Engineer: The target is a bacterial DUF1801 domain-containing protein, or possibly one domain of it: MVALTHGSKSEIQAIRSLILGADPSISEGIKWNAPSFRTTEYFATTNLREKNGVGVVLHLGAKVREIPPGGMTIDDPEKLLQWLAKDRAALALTDMNDFNAKKAAFLGIIRSWITYV

The starting binder is a nanobody, numbered sequentially along its chain: QVQLVESGGGLVQAGGSLRLSCAASGYSISSYNMGWFRQAPGKEREGVAAMDGNDGDALYADSVKGRFTISRDKGKNTVYLQMDSLKPEDTATYYCAAAYGGAGFLGYDHWGQGTQVTVSS

Where do they meet?

Analyst: Around the target's loop residues W32, N33 and R49, and strand residues including K31, T45, V57 and L84. The binder's N33, A50, D52, L59 and A103 surround target W32. Its D55 and D57 form salt bridges with target K31, and its D109 with target R49. All structures and binding outcomes here are computed, not measured.

Engineer: Would D52I, in CDR2, leave binding unaffected?

Analyst: No, predicted binding drops. Binder D52 lies against target K31 and hydrogen-bonds to the W32 backbone. Isoleucine's side chain cannot make that bond, a plausible cause, though the variant has no reliable pose to check.

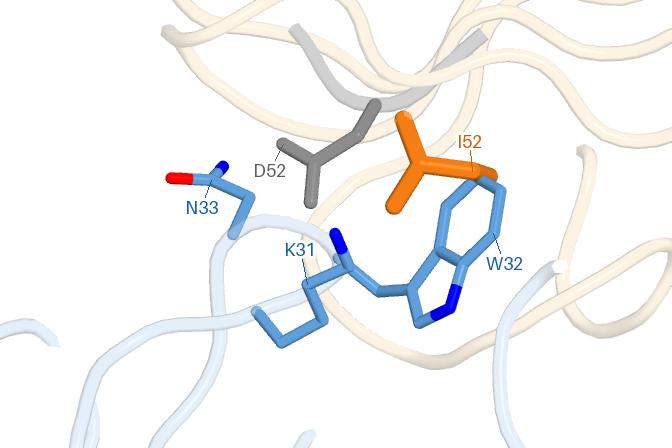
D52I laid onto the earlier pose near target K31, W32 and N33, with the old side chain gray, the new one orange and target residues blue. In every panel, a dashed line is a polar contact in that particular model; the text goes by what most predictions agree on, which may be fewer bonds.

Engineer: Is D57Y/A58Y/A103H likely to strengthen binding?

Analyst: No, it is predicted to be neutral. In CDR2, Y57 trades the salt bridge with target K31 for broader packing and a hydrogen bond to target E41, while Y58 only grazes target W32. In CDR3, H103 extends to target H59 and R88. Gains and losses may cancel.

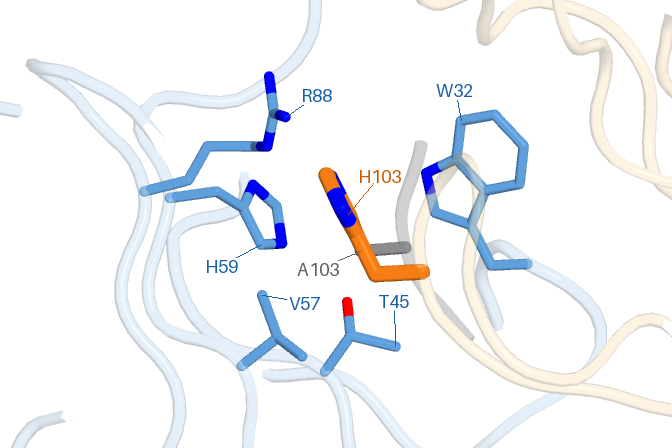
A103H beside target W32, T45, V57, H59 and R88.

Engineer: Would the nanobody bind better or worse after D52G/L59F/A103I?

Analyst: Neither, the prediction is similar. Binder F59 and I103 both reach target H59, but the salt bridge from binder D55 goes. G52 gives up the hydrogen bond to the target's W32 backbone, and binder N54 supplies one instead, perhaps compensating.

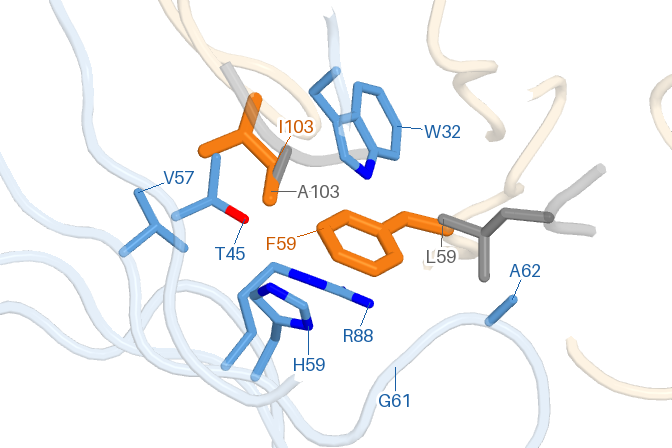
A103I and L59F near target W32, V57, H59 and R88.

Engineer: Is the binder improved by D52F?

Analyst: It appears not; predicted binding worsens sharply, with no dependable pose. A large ring probably fits poorly where aspartate meets the target's W32 backbone, and it cannot replace the hydrogen bond.

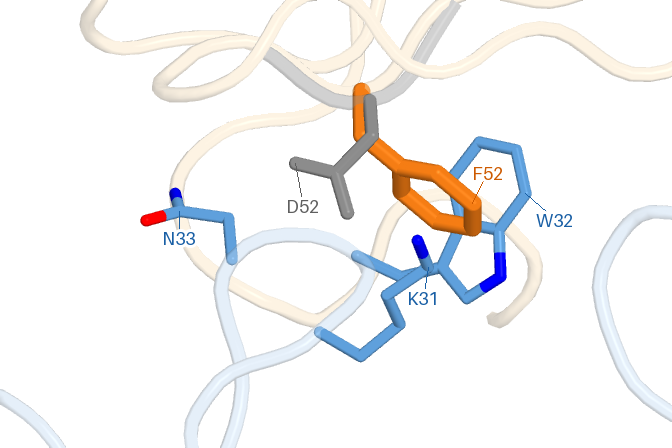
D52F laid onto the earlier pose beside target K31, W32 and N33.

Engineer: Is it true that Y100T/G102F/A103G, all in CDR3, would leave binding unchanged?

Analyst: No, it is predicted to weaken. The variant removes Y100's ring from target R49 and A103's methyl from target W32, T45 and V57, and adds bulk at 102. The pose is uncertain, and no single mutation can be blamed.

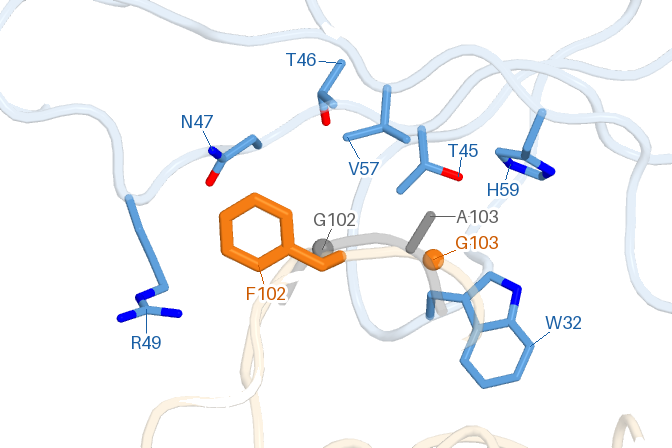
A103G and G102F near target W32, T45, R49 and V57.

Engineer: Is A103G alone likely to strengthen binding?

Analyst: No, predicted binding holds level. Glycine only brushes target W32, T45 and V57, so the alanine's packing seems dispensable.

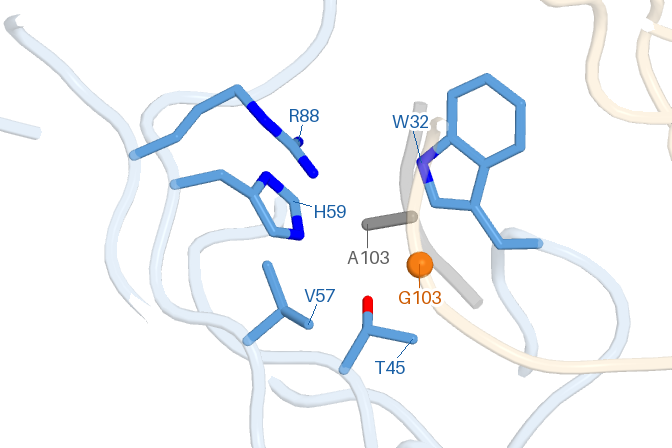
A103G beside target W32, T45 and V57.

Engineer: Better or worse after L59P?

Analyst: Worse, by prediction. Binder L59 rests against target W32. Proline shortens that reach and may distort the binder's strand, though no trustworthy pose confirms this.

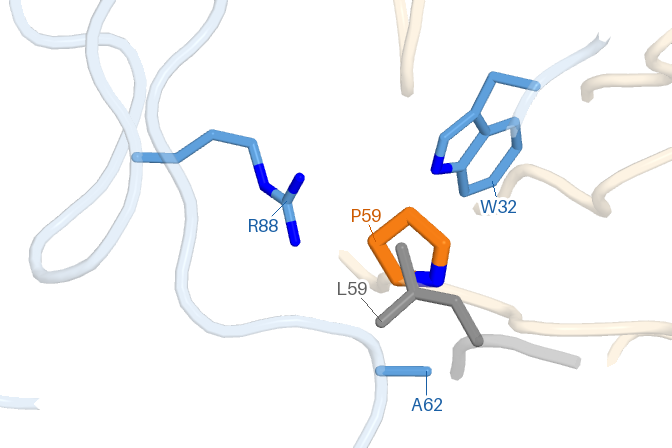
L59P near target W32, A62 and R88.

Engineer: Does N33I/D52I/Y100D improve the binder?

Analyst: It appears not; predicted binding falls steeply and the pose is unresolved. Binder N33, in CDR1, and D52 both hydrogen-bond to the target's W32 backbone, which isoleucine side chains cannot do. Y100's ring also leaves target R49. The individual costs are inseparable here.

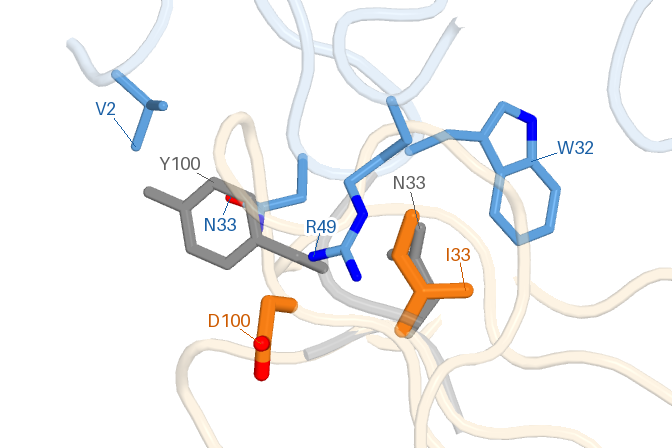
Y100D and N33I laid onto the earlier pose near target W32, N33 and R49.

Engineer: Would D52S/A58P/L59I leave binding unaffected?

Analyst: Yes, essentially, in the prediction. Binder S52 keeps the hydrogen bond to target W32, N54 adds another, and I59 still lies against that tryptophan. P58 stays peripheral. In this combination, position 52 seems to manage without a charge.

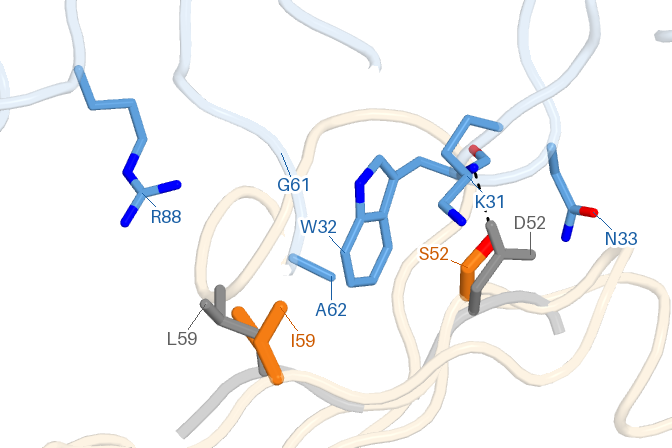
D52S and L59I near target K31, W32 and A62.

Engineer: Is D52N/L59I/Y100W likely to strengthen binding?

Analyst: No, the prediction is weaker, without a credible pose. The mutations neutralize the aspartate beside target K31, reshape the leucine on target W32 and enlarge the ring at target R49. L59I appeared in a neutral variant, so suspicion leans toward the other two.

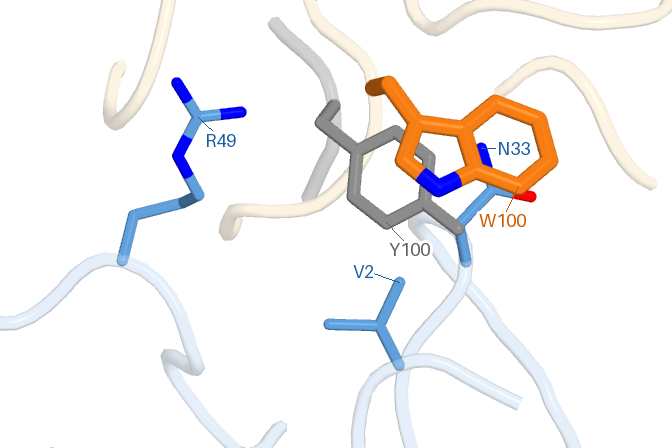
Y100W near target V2, N33 and R49.

Engineer: Would binding be better or worse after G104R, in CDR3?

Analyst: Worse, according to the prediction. Binder G104 only skims target W32. Arginine may bring unwelcome positive charge near target R88, but the pose is too uncertain to say.

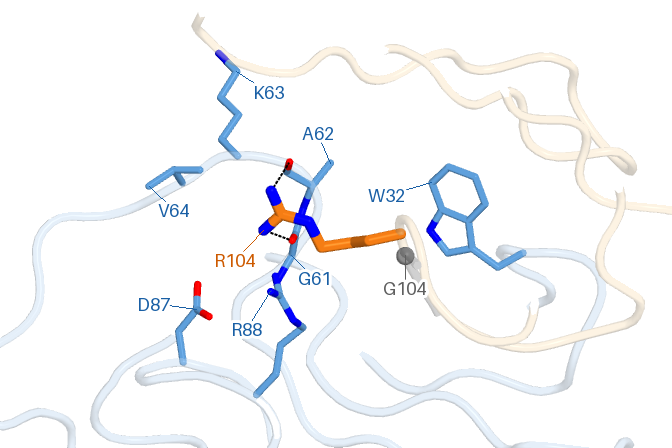
G104R near target W32, D87 and R88.

Engineer: Is the binder improved by N33W/A50F/D57Y?

Analyst: It appears not; predicted binding is far weaker, and no pose is convincing. Large rings replace the binder's small N33 and A50 against target W32, probably crowding it. The side chains that bonded to the W32 backbone from 33 and to target K31 from 57 are also gone.

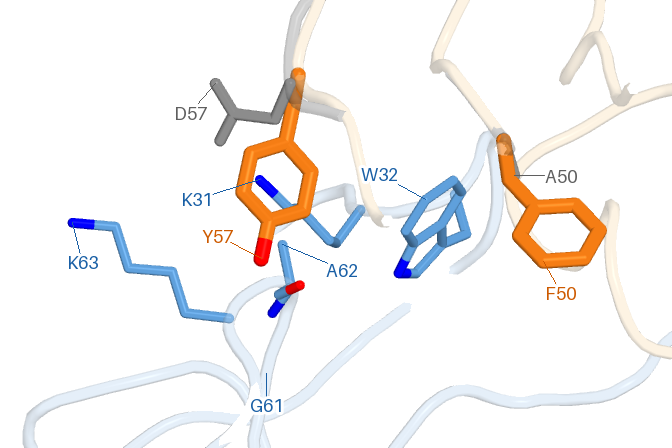
D57Y and A50F laid onto the earlier pose near target K31, W32 and A62.

Engineer: Would G104L leave binding unaffected?

Analyst: No, predicted binding rises, making this the best design so far. Leucine settles against target W32 and H59, where glycine offered almost nothing. It plausibly fills spare room without the charge that arginine brought. Binder A103 loses contact with W32, and G104L is carried forward.

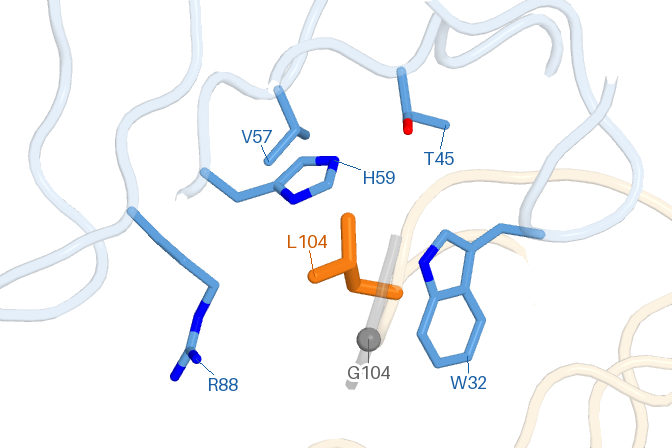
G104L beside target W32, V57, H59 and R88.

Engineer: On that design, is G101I/A103N/L104Y likely to strengthen binding?

Analyst: No, it is predicted to weaken it. Binder I101 reaches target V2 and R49, and N103 hydrogen-bonds to target W32. But Y104 lies against target L84 and R88 instead of W32 and H59. Losing leucine's fit may outweigh the gains.

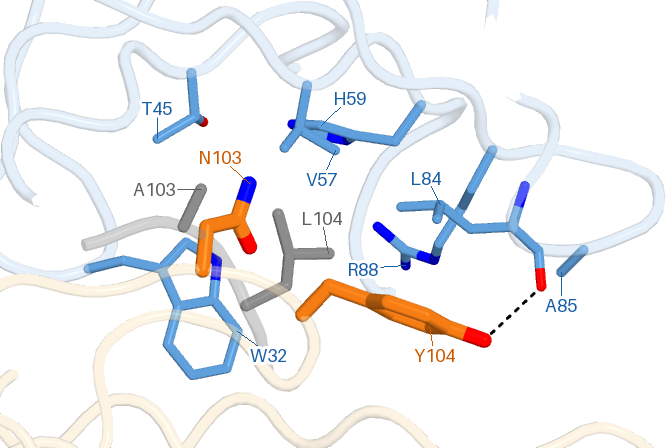
L104Y and A103N near target W32, H59, L84 and R88.

Engineer: Better or worse after G102N?

Analyst: Worse than the best design so far, in the prediction. Glycine lightly touches several target residues, whereas N102 makes a backbone-to-backbone hydrogen bond with target W32. However, binder A103 loses target T45 and binder L106 loses target N47, so the loop may pay for that bond in packing.

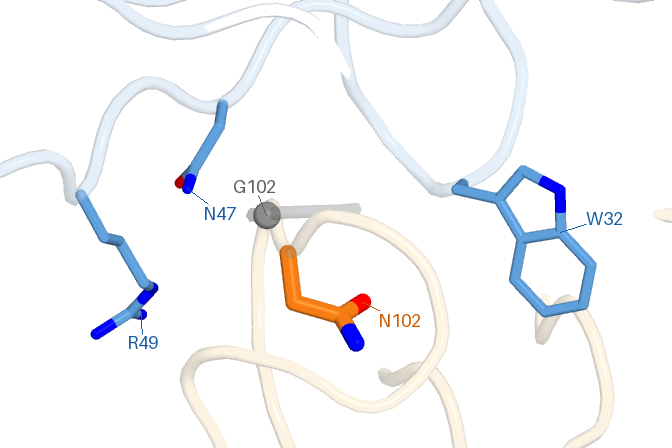
G102N beside target W32, N47 and R49.

Engineer: Is the binder improved by G53S/G101V/G102N?

Analyst: It appears so, with a large predicted gain, and all three join G104L in the best design so far. Binder S53, replacing a glycine with no steady contact, hydrogen-bonds to target N33, as does binder N54. V101 turns glancing contacts into packing against target V2, N33 and A34, and its backbone bonds to target R49. N102 again bonds to the target's W32 backbone. Since G102N alone was unfavorable, the gain presumably needs one or both of its partners.

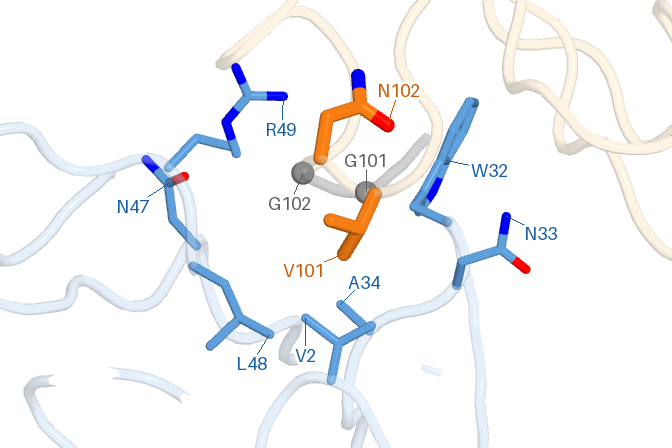
G101V and G102N near target V2, W32, N33, A34 and R49.

Engineer: Would V101D/L106M/D109S leave that design's binding unaffected?

Analyst: No, predicted binding drops. Binder D101 gains a salt bridge with target R49, but S109 loses one. Packing from 101 against target V2 and A34 disappears, and M106 only brushes target L84. Moving the charge apparently does not repay the lost nonpolar contact.

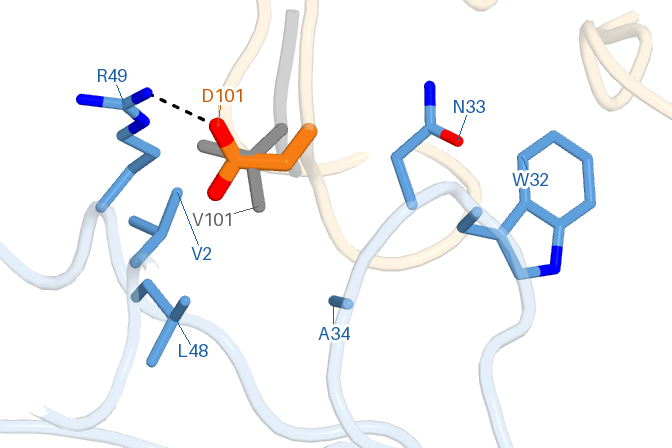
V101D near target V2, N33, A34 and R49.

Engineer: Is N33Y in the binder likely to strengthen binding?

Analyst: No, it is predicted to weaken it greatly, leaving no reliable pose. Asparagine both nestles against target W32 and hydrogen-bonds to its backbone. Tyrosine is probably too large to do the same.

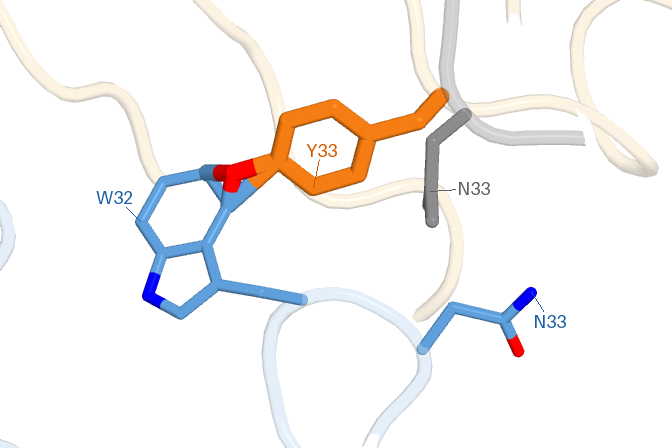
Binder mutation N33Y beside target W32 and N33.

Engineer: Would it bind better or worse after N33S?

Analyst: Far worse, by prediction. Serine hardly reaches target W32 and loses the hydrogen bond. Binder A50 also loses W32, and binder D52 its salt bridge with target K31. Together with tyrosine, this suggests the position needs asparagine's particular length and polar group.

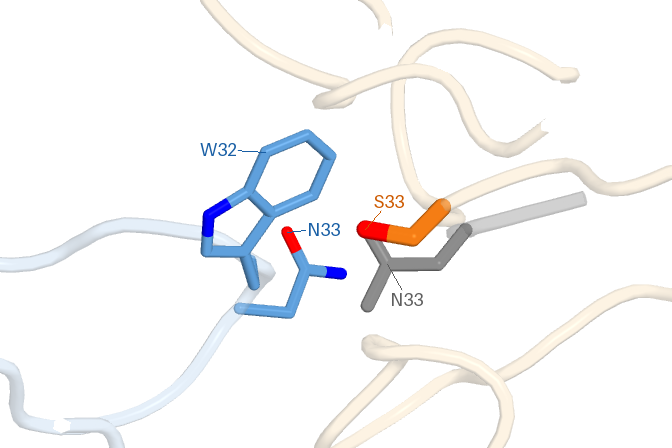
Binder mutation N33S beside target W32 and N33.

Engineer: Which design comes out best overall?

Analyst: The one carrying G53S/G101V/G102N/G104L. It is predicted to bind far better than the start, with moderate confidence in the modelled interface. Its sequence is: QVQLVESGGGLVQAGGSLRLSCAASGYSISSYNMGWFRQAPGKEREGVAAMDSNDGDALYADSVKGRFTISRDKGKNTVYLQMDSLKPEDTATYYCAAAYVNALFLGYDHWGQGTQVTVSS

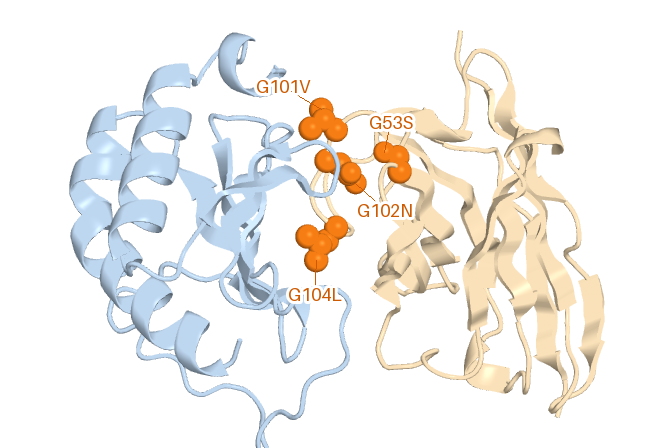
The final complex, with the target pale blue, the binder pale orange and side chains that differ from the start as orange spheres.

Engineer: What does this target want from a binder?

Analyst: The predictions favor enclosing target W32 while hydrogen-bonding to its backbone. In the binder, that means asparagine at 33, aspartate or perhaps another small residue at 52, and nonpolar contact from A50, L59 and L104. Around this core they favor acidic D55 and D57 toward target K31, D109 toward target R49, L106 against target L84, and S53, V101 and N102 as a set. Position 103 seems tolerant.

They disfavor isoleucine or phenylalanine at 52, tyrosine or serine at 33, proline at 59, arginine at 104, and N102 without its partners. An added contact seems to help only when the surrounding fit survives.